The target was the KH type-2 domain-containing protein from unclassified Candidatus Pelagibacter.

Target sequence: MSKSKFFAEITREAIFRFTNQEIPYQTNVITQKVIRTKSVKIYQNLVVKNKNQQRIIIGKSGKMLKLIGQYSRKQLEEILKSKVHLFLNVIVGN

Starting minibinder sequence: QDEIVREFEINLNGRKYHVYIYYDDGEYEAVVWNLALGQAYVLSDEKGLTESELLEKLIEIIEEE

The two are predicted to dock like this:
């Protein structure tokens, strides 16, 4: 498994932890960019089926997305032994 | 539990963004979203950042779009 797919699976696990029903199975996580300097910047797209699922993943006041991102970032920091800045972009895919 | 420390709206590059800043256990995190574009960003902080410094990082990220 590529590093890119591995990082995406870490975030996908976070989605499974905080969301329910069909959403974790219908959300695709794609790592778009990884920049390694003194820290690691990881950019990922969360591709959802429709705007309703986008609203659910973001959550009220962005709290769901914050929980997902915080969990994934901390897991990635533990695995990479480096400071991680995680950038998530929730988009509706066709 | 996380608390919303500050929430506000900003206008950058002709777009309106909703900003929520959270503080929990020594860390600031921000969630920025633009409903018109269907985008949301979560910025992880670096420990020791002030609220002002986090806002500056948010603006930088938004402008990279």
């Amino acid at each position: 498994m590529s590093k890119s797919k591995f990082f995406a699976e870490i975030t996908r696990e976070a989605i499974f932890r905080f969301t329910n029903q069909e959403i974790p199975y219908q959300t695709n996580v794609i790592t778009q960019k990884v920049i390694r300097t003194k820290s690691v910047k990881i950019y990922q797209n969360l591709v959802v089926k429709n705007k309703n699922q986008q609203r659910i993943i973001i959550g009220k006041s962005g709290k769901m997305l914050k929980l997902i991102g915080q969990y994934s970032r901390k897991q990635l920091e533990e695995i990479l032994k480096s400071k991680v800045h995680l950038f998530l972009n929730v988009i509706v895919g066709n | 539990q996380d608390e919303i420390v500050r929430e506000f709206e900003i206008n950058l590059n002709g777009r309106k963004y909703h900003v929520y800043i959270y503080y929990d256990d020594g860390e600031y995190e921000a969630v920025v979203w633009n409903l018109a574009l269907g985008q949301a960003y979560v910025l992880s902080d670096e420990k020791g950042l002030t609220e002002s410094e986090l806002l500056e990082k948010l603006i930088e990220i938004i402008e990279e779009e």

All structures and binding effects described here came from computation, and none was measured.

For the binder carrying Tyr20Ala, predicted association with the target was favored over the starting design. Tyr20, on the binder's second strand, had rested against Ser61 in a target loop, which alanine hardly reached. Other binder residues closed in: Glu7 hydrogen-bonded to Ser61, Trp33 settled against it, and Tyr22 bonded to the backbone of target Lys63. Removing the bulky ring may have let the loop sit more snugly. This mutant became the working design.

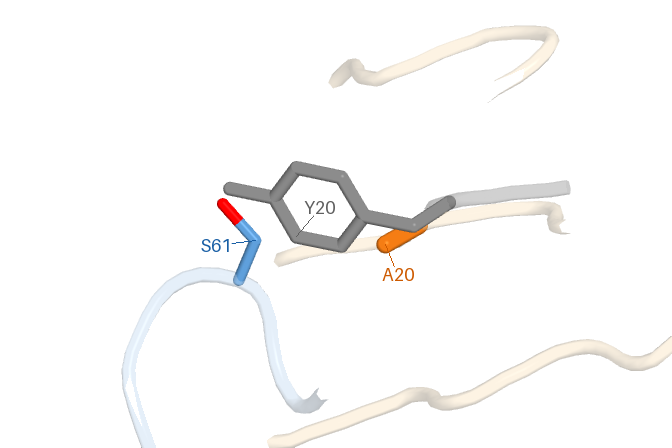
Tyr20Ala beside target Ser61, with the old side chain in gray, the new one in orange and target residues in blue. Each close-up shows one of several predicted models, with close polar atoms joined by dashes; the description keeps to bonds found in a majority of the models.

Taken on its own, Tyr41Ile appeared binding-neutral in the prediction. On the binder's fourth strand, tyrosine had lain against Asn89 of a target strand, whereas isoleucine only grazed the target's Leu65 and Leu88. The ring's contact seemed dispensable, and the mutation was not kept.

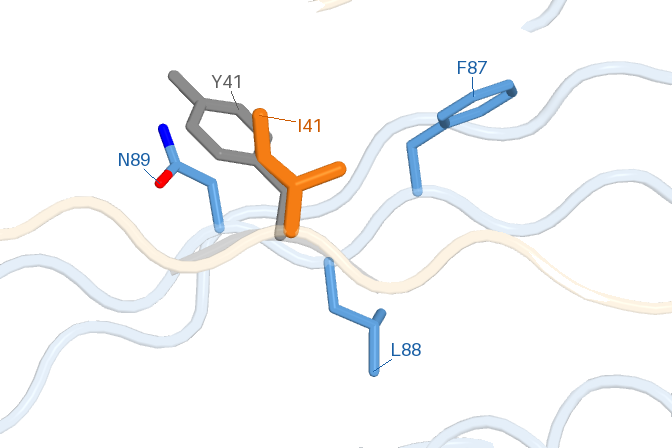
Tyr41Ile with target Phe87, Leu88 and Asn89.

The Ala36Glu mutant was expected to bind the target as well as the working design. Binder loop residue 36 went from brushing target Lys51 to hydrogen-bonding with it, but through its backbone, so the new carboxylate supplied no salt bridge. Elsewhere, binder Glu29 lost its salt bridge to target Lys66. Alanine stayed.

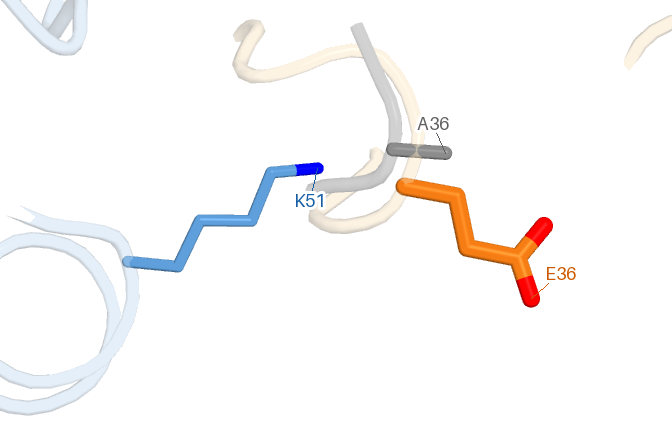
Ala36Glu with target Lys51.

Following Tyr41Leu, modelled binding was essentially unaltered. Like isoleucine, leucine gave up the contact with target Asn89 and only skimmed Leu65 and Leu88, while binder Leu35 slipped off target Arg55. Neither aliphatic shape offered an advantage here, and tyrosine was retained.

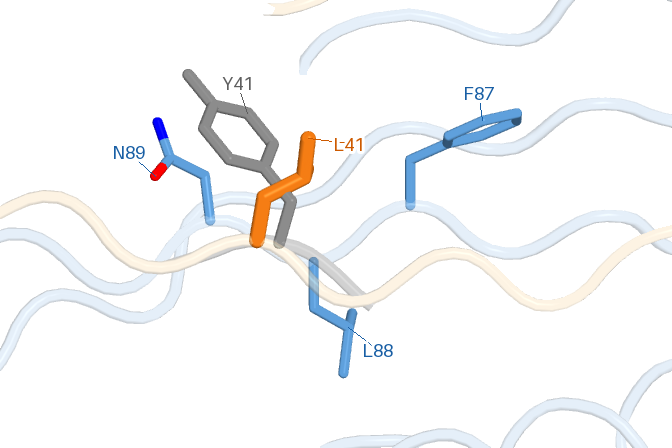
Tyr41Leu with target Phe87, Leu88 and Asn89.

With Asp24Ser adopted, the target was predicted to be held about equally tightly. Asp24, on the binder's second strand, had formed a salt bridge with Lys66 and a hydrogen bond with Gln70, both on a target helix. Serine kept only faint contact with them. Exposed polar pairs often gain little over contact with water, which may explain the indifference. Aspartate remained.

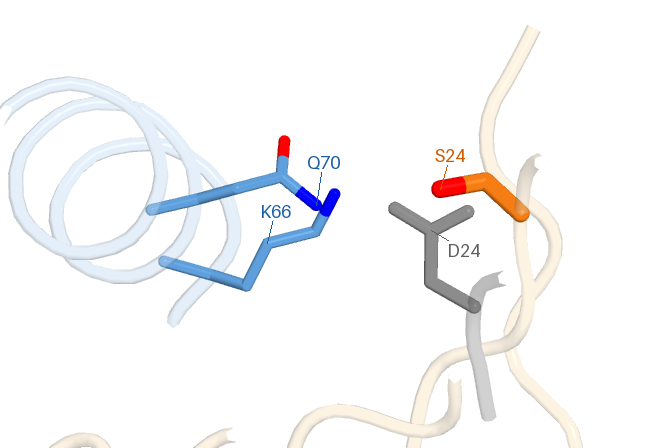
Asp24Ser with target Lys66 and Gln70.

For the Glu27Phe mutant, computed affinity stayed level with the working design. Glutamate on the binder's third strand had paired with target Arg73, while phenylalanine found no stable partner. This salt bridge also looked expendable, and an aromatic ring with nothing to lie on brought no benefit. The mutation was dropped.

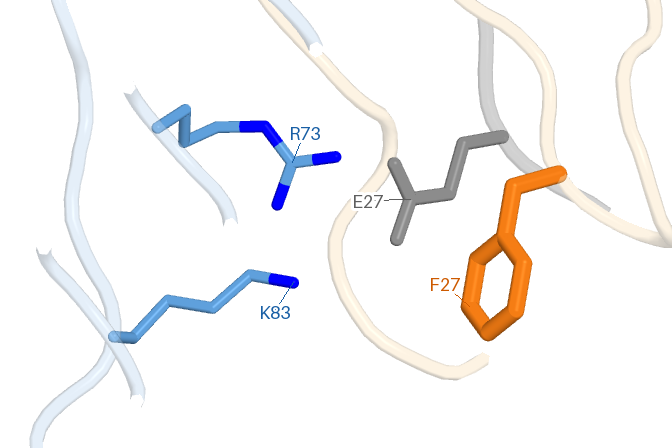
Glu27Phe with target Arg73 and Lys83.

For the binder carrying Ser44Val, predicted association was on par with the working design. Serine on the fourth strand had touched target Arg73, and valine extended that contact along the helix to Gly69 and Gln70. Binder Asp2 and Tyr22 gained contacts with target Lys63 and Ser61, respectively, but binder Glu29 lost its salt bridge to Arg73. Gains and losses may have cancelled, and serine was kept.

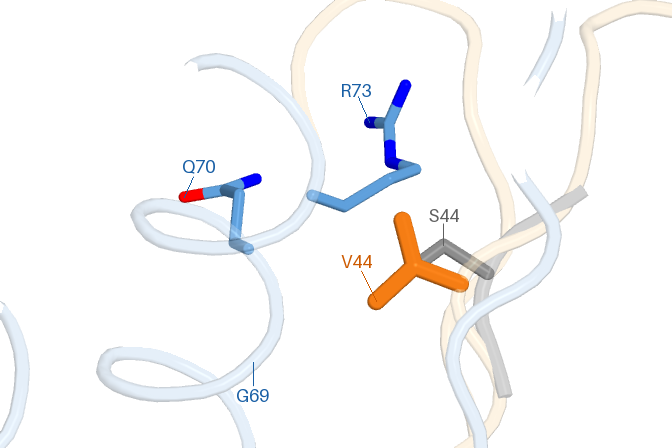
Ser44Val with target Gly69, Gln70 and Arg73.

Taken together, Glu7Phe + Tyr41Ile appeared to disfavor binding in the prediction. On the binder's first strand, phenylalanine replaced a hydrogen bond to target Ser61 with simple contact. Ile41 again sat loosely, near target Leu65, Phe87, Leu88 and Asn89. Since Tyr41Ile alone had been neutral, suspicion fell on the ring beside the small, polar Ser61, although Glu7Phe was never tried separately. Neither mutation was kept.

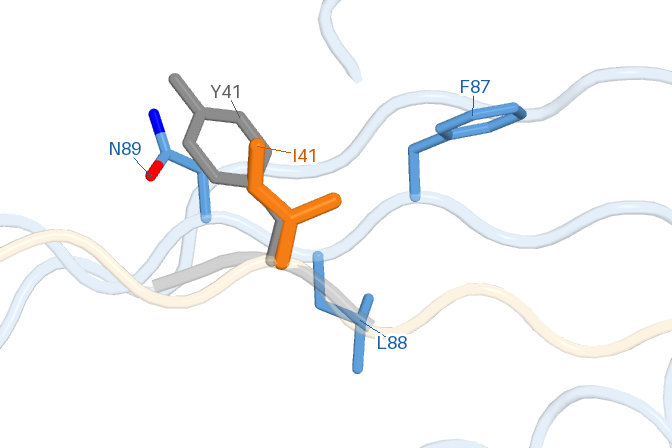
The Tyr41Ile mutation of this pair, with target Phe87, Leu88 and Asn89.

The Glu46Val mutant was expected to bind about as well as the working design. Glu46, in the loop after the binder's fourth strand, had leaned on target Lys83, but valine made no lasting contact. Binder Ser44 and Glu64 gained hydrogen bonds to target His85 and Tyr43, respectively. In exchange, binder Glu29 left target Lys66, and binder Ala40 lost its backbone bond to target Val90. This reshuffling was not carried forward.

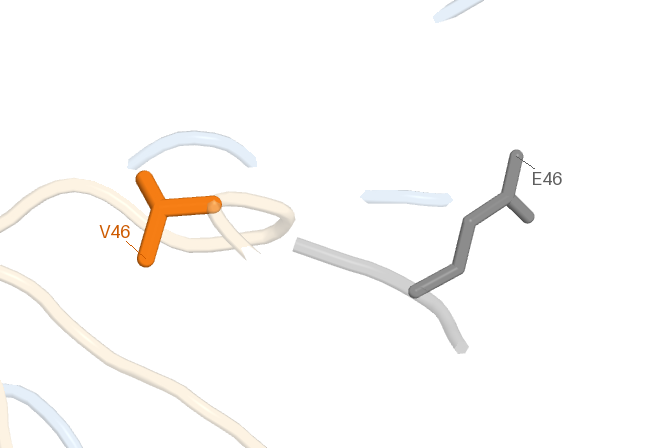
Glu46Val, with the old binder overlaid on the new pose and no target residue near enough to be drawn.

Following Tyr22Phe, predicted binding was much the same. The second-strand tyrosine had hydrogen-bonded to the backbone of target Ser61 and Lys63 while lying against Lys63 and Lys66. Phenylalanine lacked the hydroxyl for those bonds, but kept both lysine contacts and added Gly62, as binder Asp2 lost some contact with Lys66. The ring seemed sufficient without its hydroxyl. Tyrosine stayed.

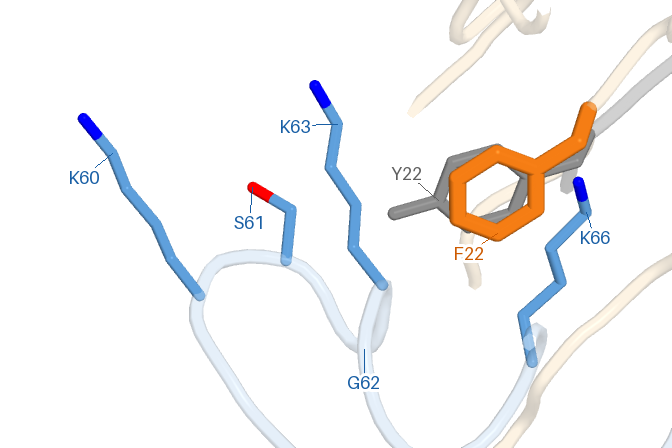
Tyr22Phe with target Lys60, Ser61, Gly62, Lys63 and Lys66.

With Glu46Pro adopted, the target was predicted to be held more tightly. Where glutamate had reached only target Lys83, proline nestled among Arg73, Glu77, Lys83, Val84 and His85, between helix and strand. Binder Ser44 gained a backbone-to-backbone hydrogen bond with target Leu86, extending the strand pairing. Binder Tyr41 also met target Phe87 and binder Ala36 bonded to target Lys51, though the salt bridge from binder Glu29 to target Lys66 disappeared.

Valine had also removed the charge at position 46, without benefit, so proline's compact ring and restricted backbone were the likelier explanation. This mutant became the working design.

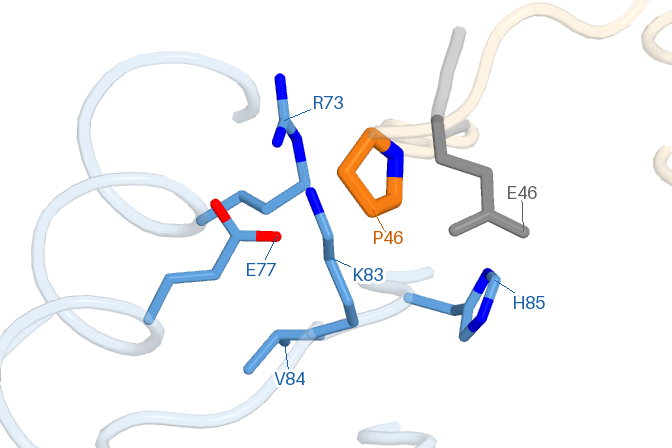
Glu46Pro with target Arg73, Glu77, Lys83, Val84 and His85.

For the Ile61Met mutant, computed affinity held level. Both side chains reached from the binder's helix to the target's Tyr43 and Phe87, suggesting that this aromatic patch accepted either hydrophobic shape. Binder Ser44 picked up contact and a hydrogen bond with target Gly69, while binder Lys57 lost its bond to target His85. Isoleucine was retained.

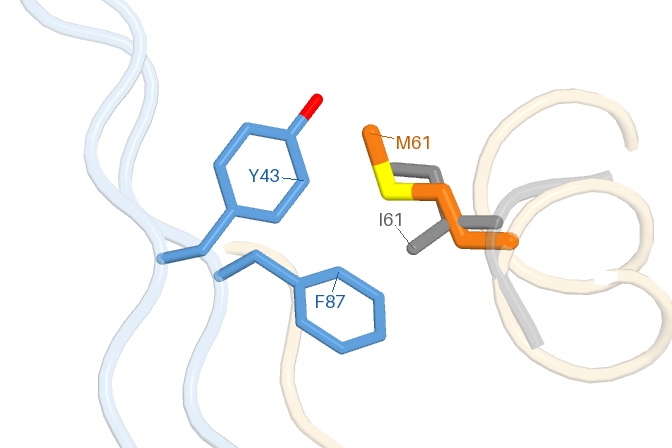
Ile61Met with target Tyr43 and Phe87.

For the binder carrying Leu43Phe, predicted association was disfavored relative to the working design. Residue 43, on the fourth strand, still lay against target Phe87, but its neighbors suffered. Binder Tyr41 left Phe87, binder Ser44 lost its backbone bond to target Leu86, and binder Pro46 left target His85. The broad, rigid ring may have pried the paired strands apart. Leucine stayed.

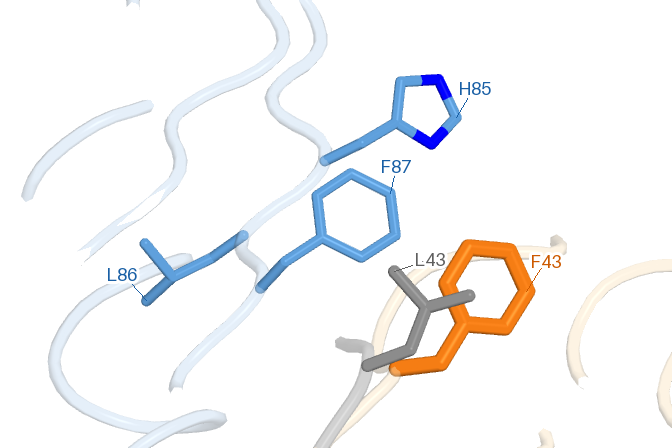
Leu43Phe with target His85, Leu86 and Phe87.

Taken on its own, Glu29Ile appeared to favor binding strongly in the prediction. On the binder's third strand, isoleucine kept glutamate's contacts with target Lys66 and Gln70 and gave up the salt bridge to Arg73. Binder Asp24 settled against Lys66 and switched to bonding Gln70 through its backbone, and binder Asp25 formed a salt bridge with target Lys74.

Lysine and glutamine have nonpolar stems, and isoleucine could plausibly cover these without the cost of stripping water from a carboxylate. Its branched shape also suits a strand. The mutant became the working design.

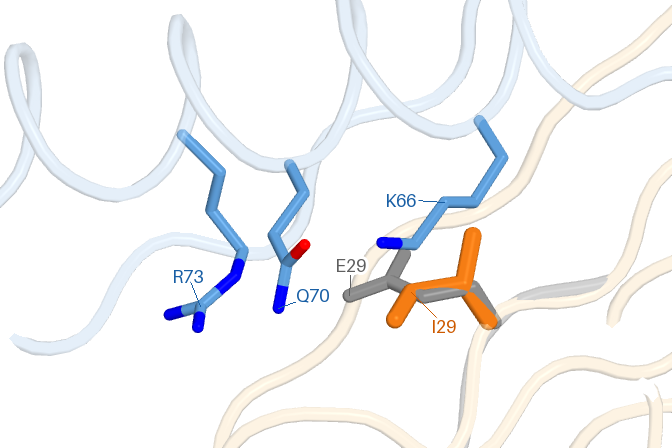
Glu29Ile with target Lys66, Gln70 and Arg73.

The Trp33Leu + Ser44Val mutant was expected to bind far less tightly than the working design. Trp33, on the binder's third strand, had covered target Ile58, Ser61 and Gly62, whereas leucine scarcely reached Ile58. Val44 lost serine's hydrogen bond to target Arg73, but kept the backbone bond to Leu86 and lay against Gly69, Gln70 and Arg73. Binder Val31, Leu35 and Ala36 lost interactions with target Leu65, Arg55 and Lys51, respectively.

Ser44Val had been neutral in an earlier background, so losing the broad indole surface was the more probable cause, though Trp33Leu was not tested alone. Both mutations were discarded.

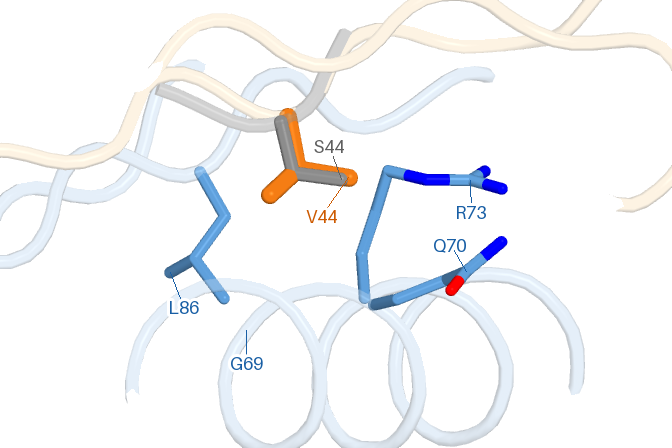
The Ser44Val mutation of this pair, with target Gly69, Gln70, Arg73 and Leu86.

Following Val31Ile + Leu43Lys, modelled binding was about unchanged. On the binder's third strand, Ile31 kept valine's contacts with target Leu65 and Lys66 but lost Gly62. Lys43 left target Phe87 and only brushed His85 and Leu86, and binder Lys57 lost its bond to His85. The contacts did not explain why these losses cost so little, although a flexible lysine might avoid the crowding inferred for phenylalanine. The pair was not kept.

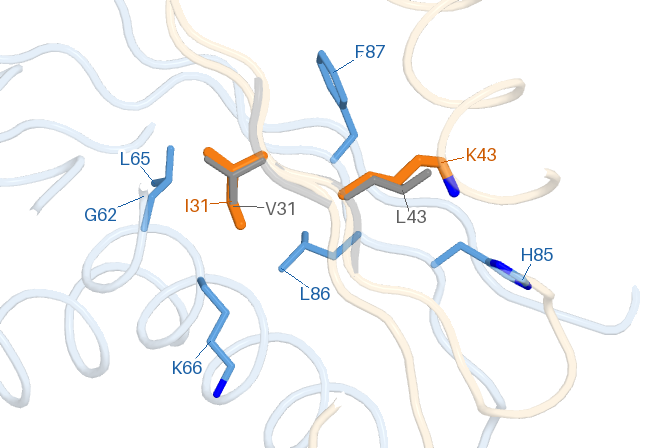
Val31Ile + Leu43Lys with target Gly62, Leu65, Lys66, His85, Leu86 and Phe87.

With Asp45Gly + Lys57Glu adopted, the target was predicted to be held more tightly. Asp45, ending the binder's fourth strand, had touched and hydrogen-bonded to target His85, while glycine instead bonded through its backbone to target Arg73. On the binder's helix, Glu57 preserved lysine's hydrogen bond to His85 and also lay against it. Binder Leu49 joined in at His85, and binder Glu27 gained a salt bridge to target Lys74. Binder Glu7, Val31 and Leu35 lost interactions with target Ser61, Leu65 and Arg55, respectively.

Glycine may have made room around His85, and glutamate may have suited the basic surroundings, but their contributions could not be separated. Both were carried forward.

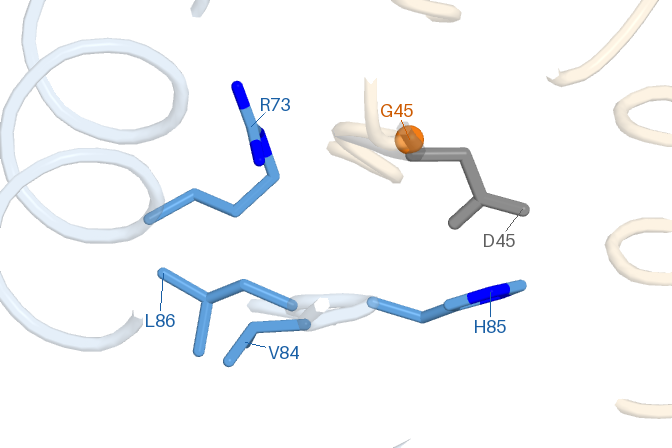
The Asp45Gly mutation of this pair, with target Arg73, Val84, His85 and Leu86.

That mutant was the best design overall, carrying Tyr20Ala + Glu29Ile + Asp45Gly + Glu46Pro + Lys57Glu. Its predicted binding was far better than that of the starting design, and its interface was modelled with confidence.

Final minibinder sequence: QDEIVREFEINLNGRKYHVAIYYDDGEYIAVVWNLALGQAYVLSGPKGLTESELLEELIEIIEEE

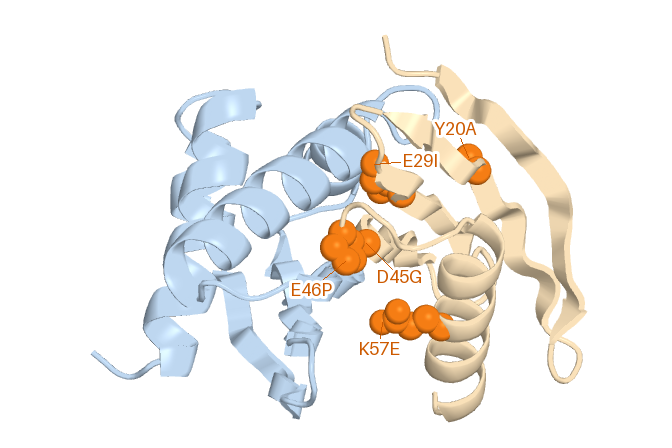
The final complex, with the target in pale blue, the binder in pale orange and side chains that differ from the start as orange spheres.

The predictions favored a binder that paired its fourth strand with the target's exposed strand, with backbone bonds from binder Ala40, Val42 and Ser44 to target Val90, Leu88 and Leu86. Proline suited binder position 46 just beyond that strand, and Gly45 with Glu57 was favored as a pair near target Arg73 and His85. Binder Leu43 and Ile61 covered target Phe87, with methionine equally acceptable at 61.

Against the target's helix and neighboring loop, the predictions favored nonpolar cover. That meant isoleucine at binder position 29 over target Lys66 and Gln70, with Val31 and an aromatic ring at 22 alongside, and probably tryptophan at 33 over target Ile58, Ser61 and Gly62. Acidic binder residues 2, 24, 25 and 27 met the target's basic rim, although those at 24 and 27 could each be replaced without predicted loss.

The changes to avoid, by these predictions, were a bulky tyrosine in place of alanine at binder position 20, glutamate at 29, phenylalanine at 43 and, less certainly, phenylalanine at 7 or shrinking Trp33. Throughout, a close fit and intact strand pairing appeared to matter more than any single exposed salt bridge.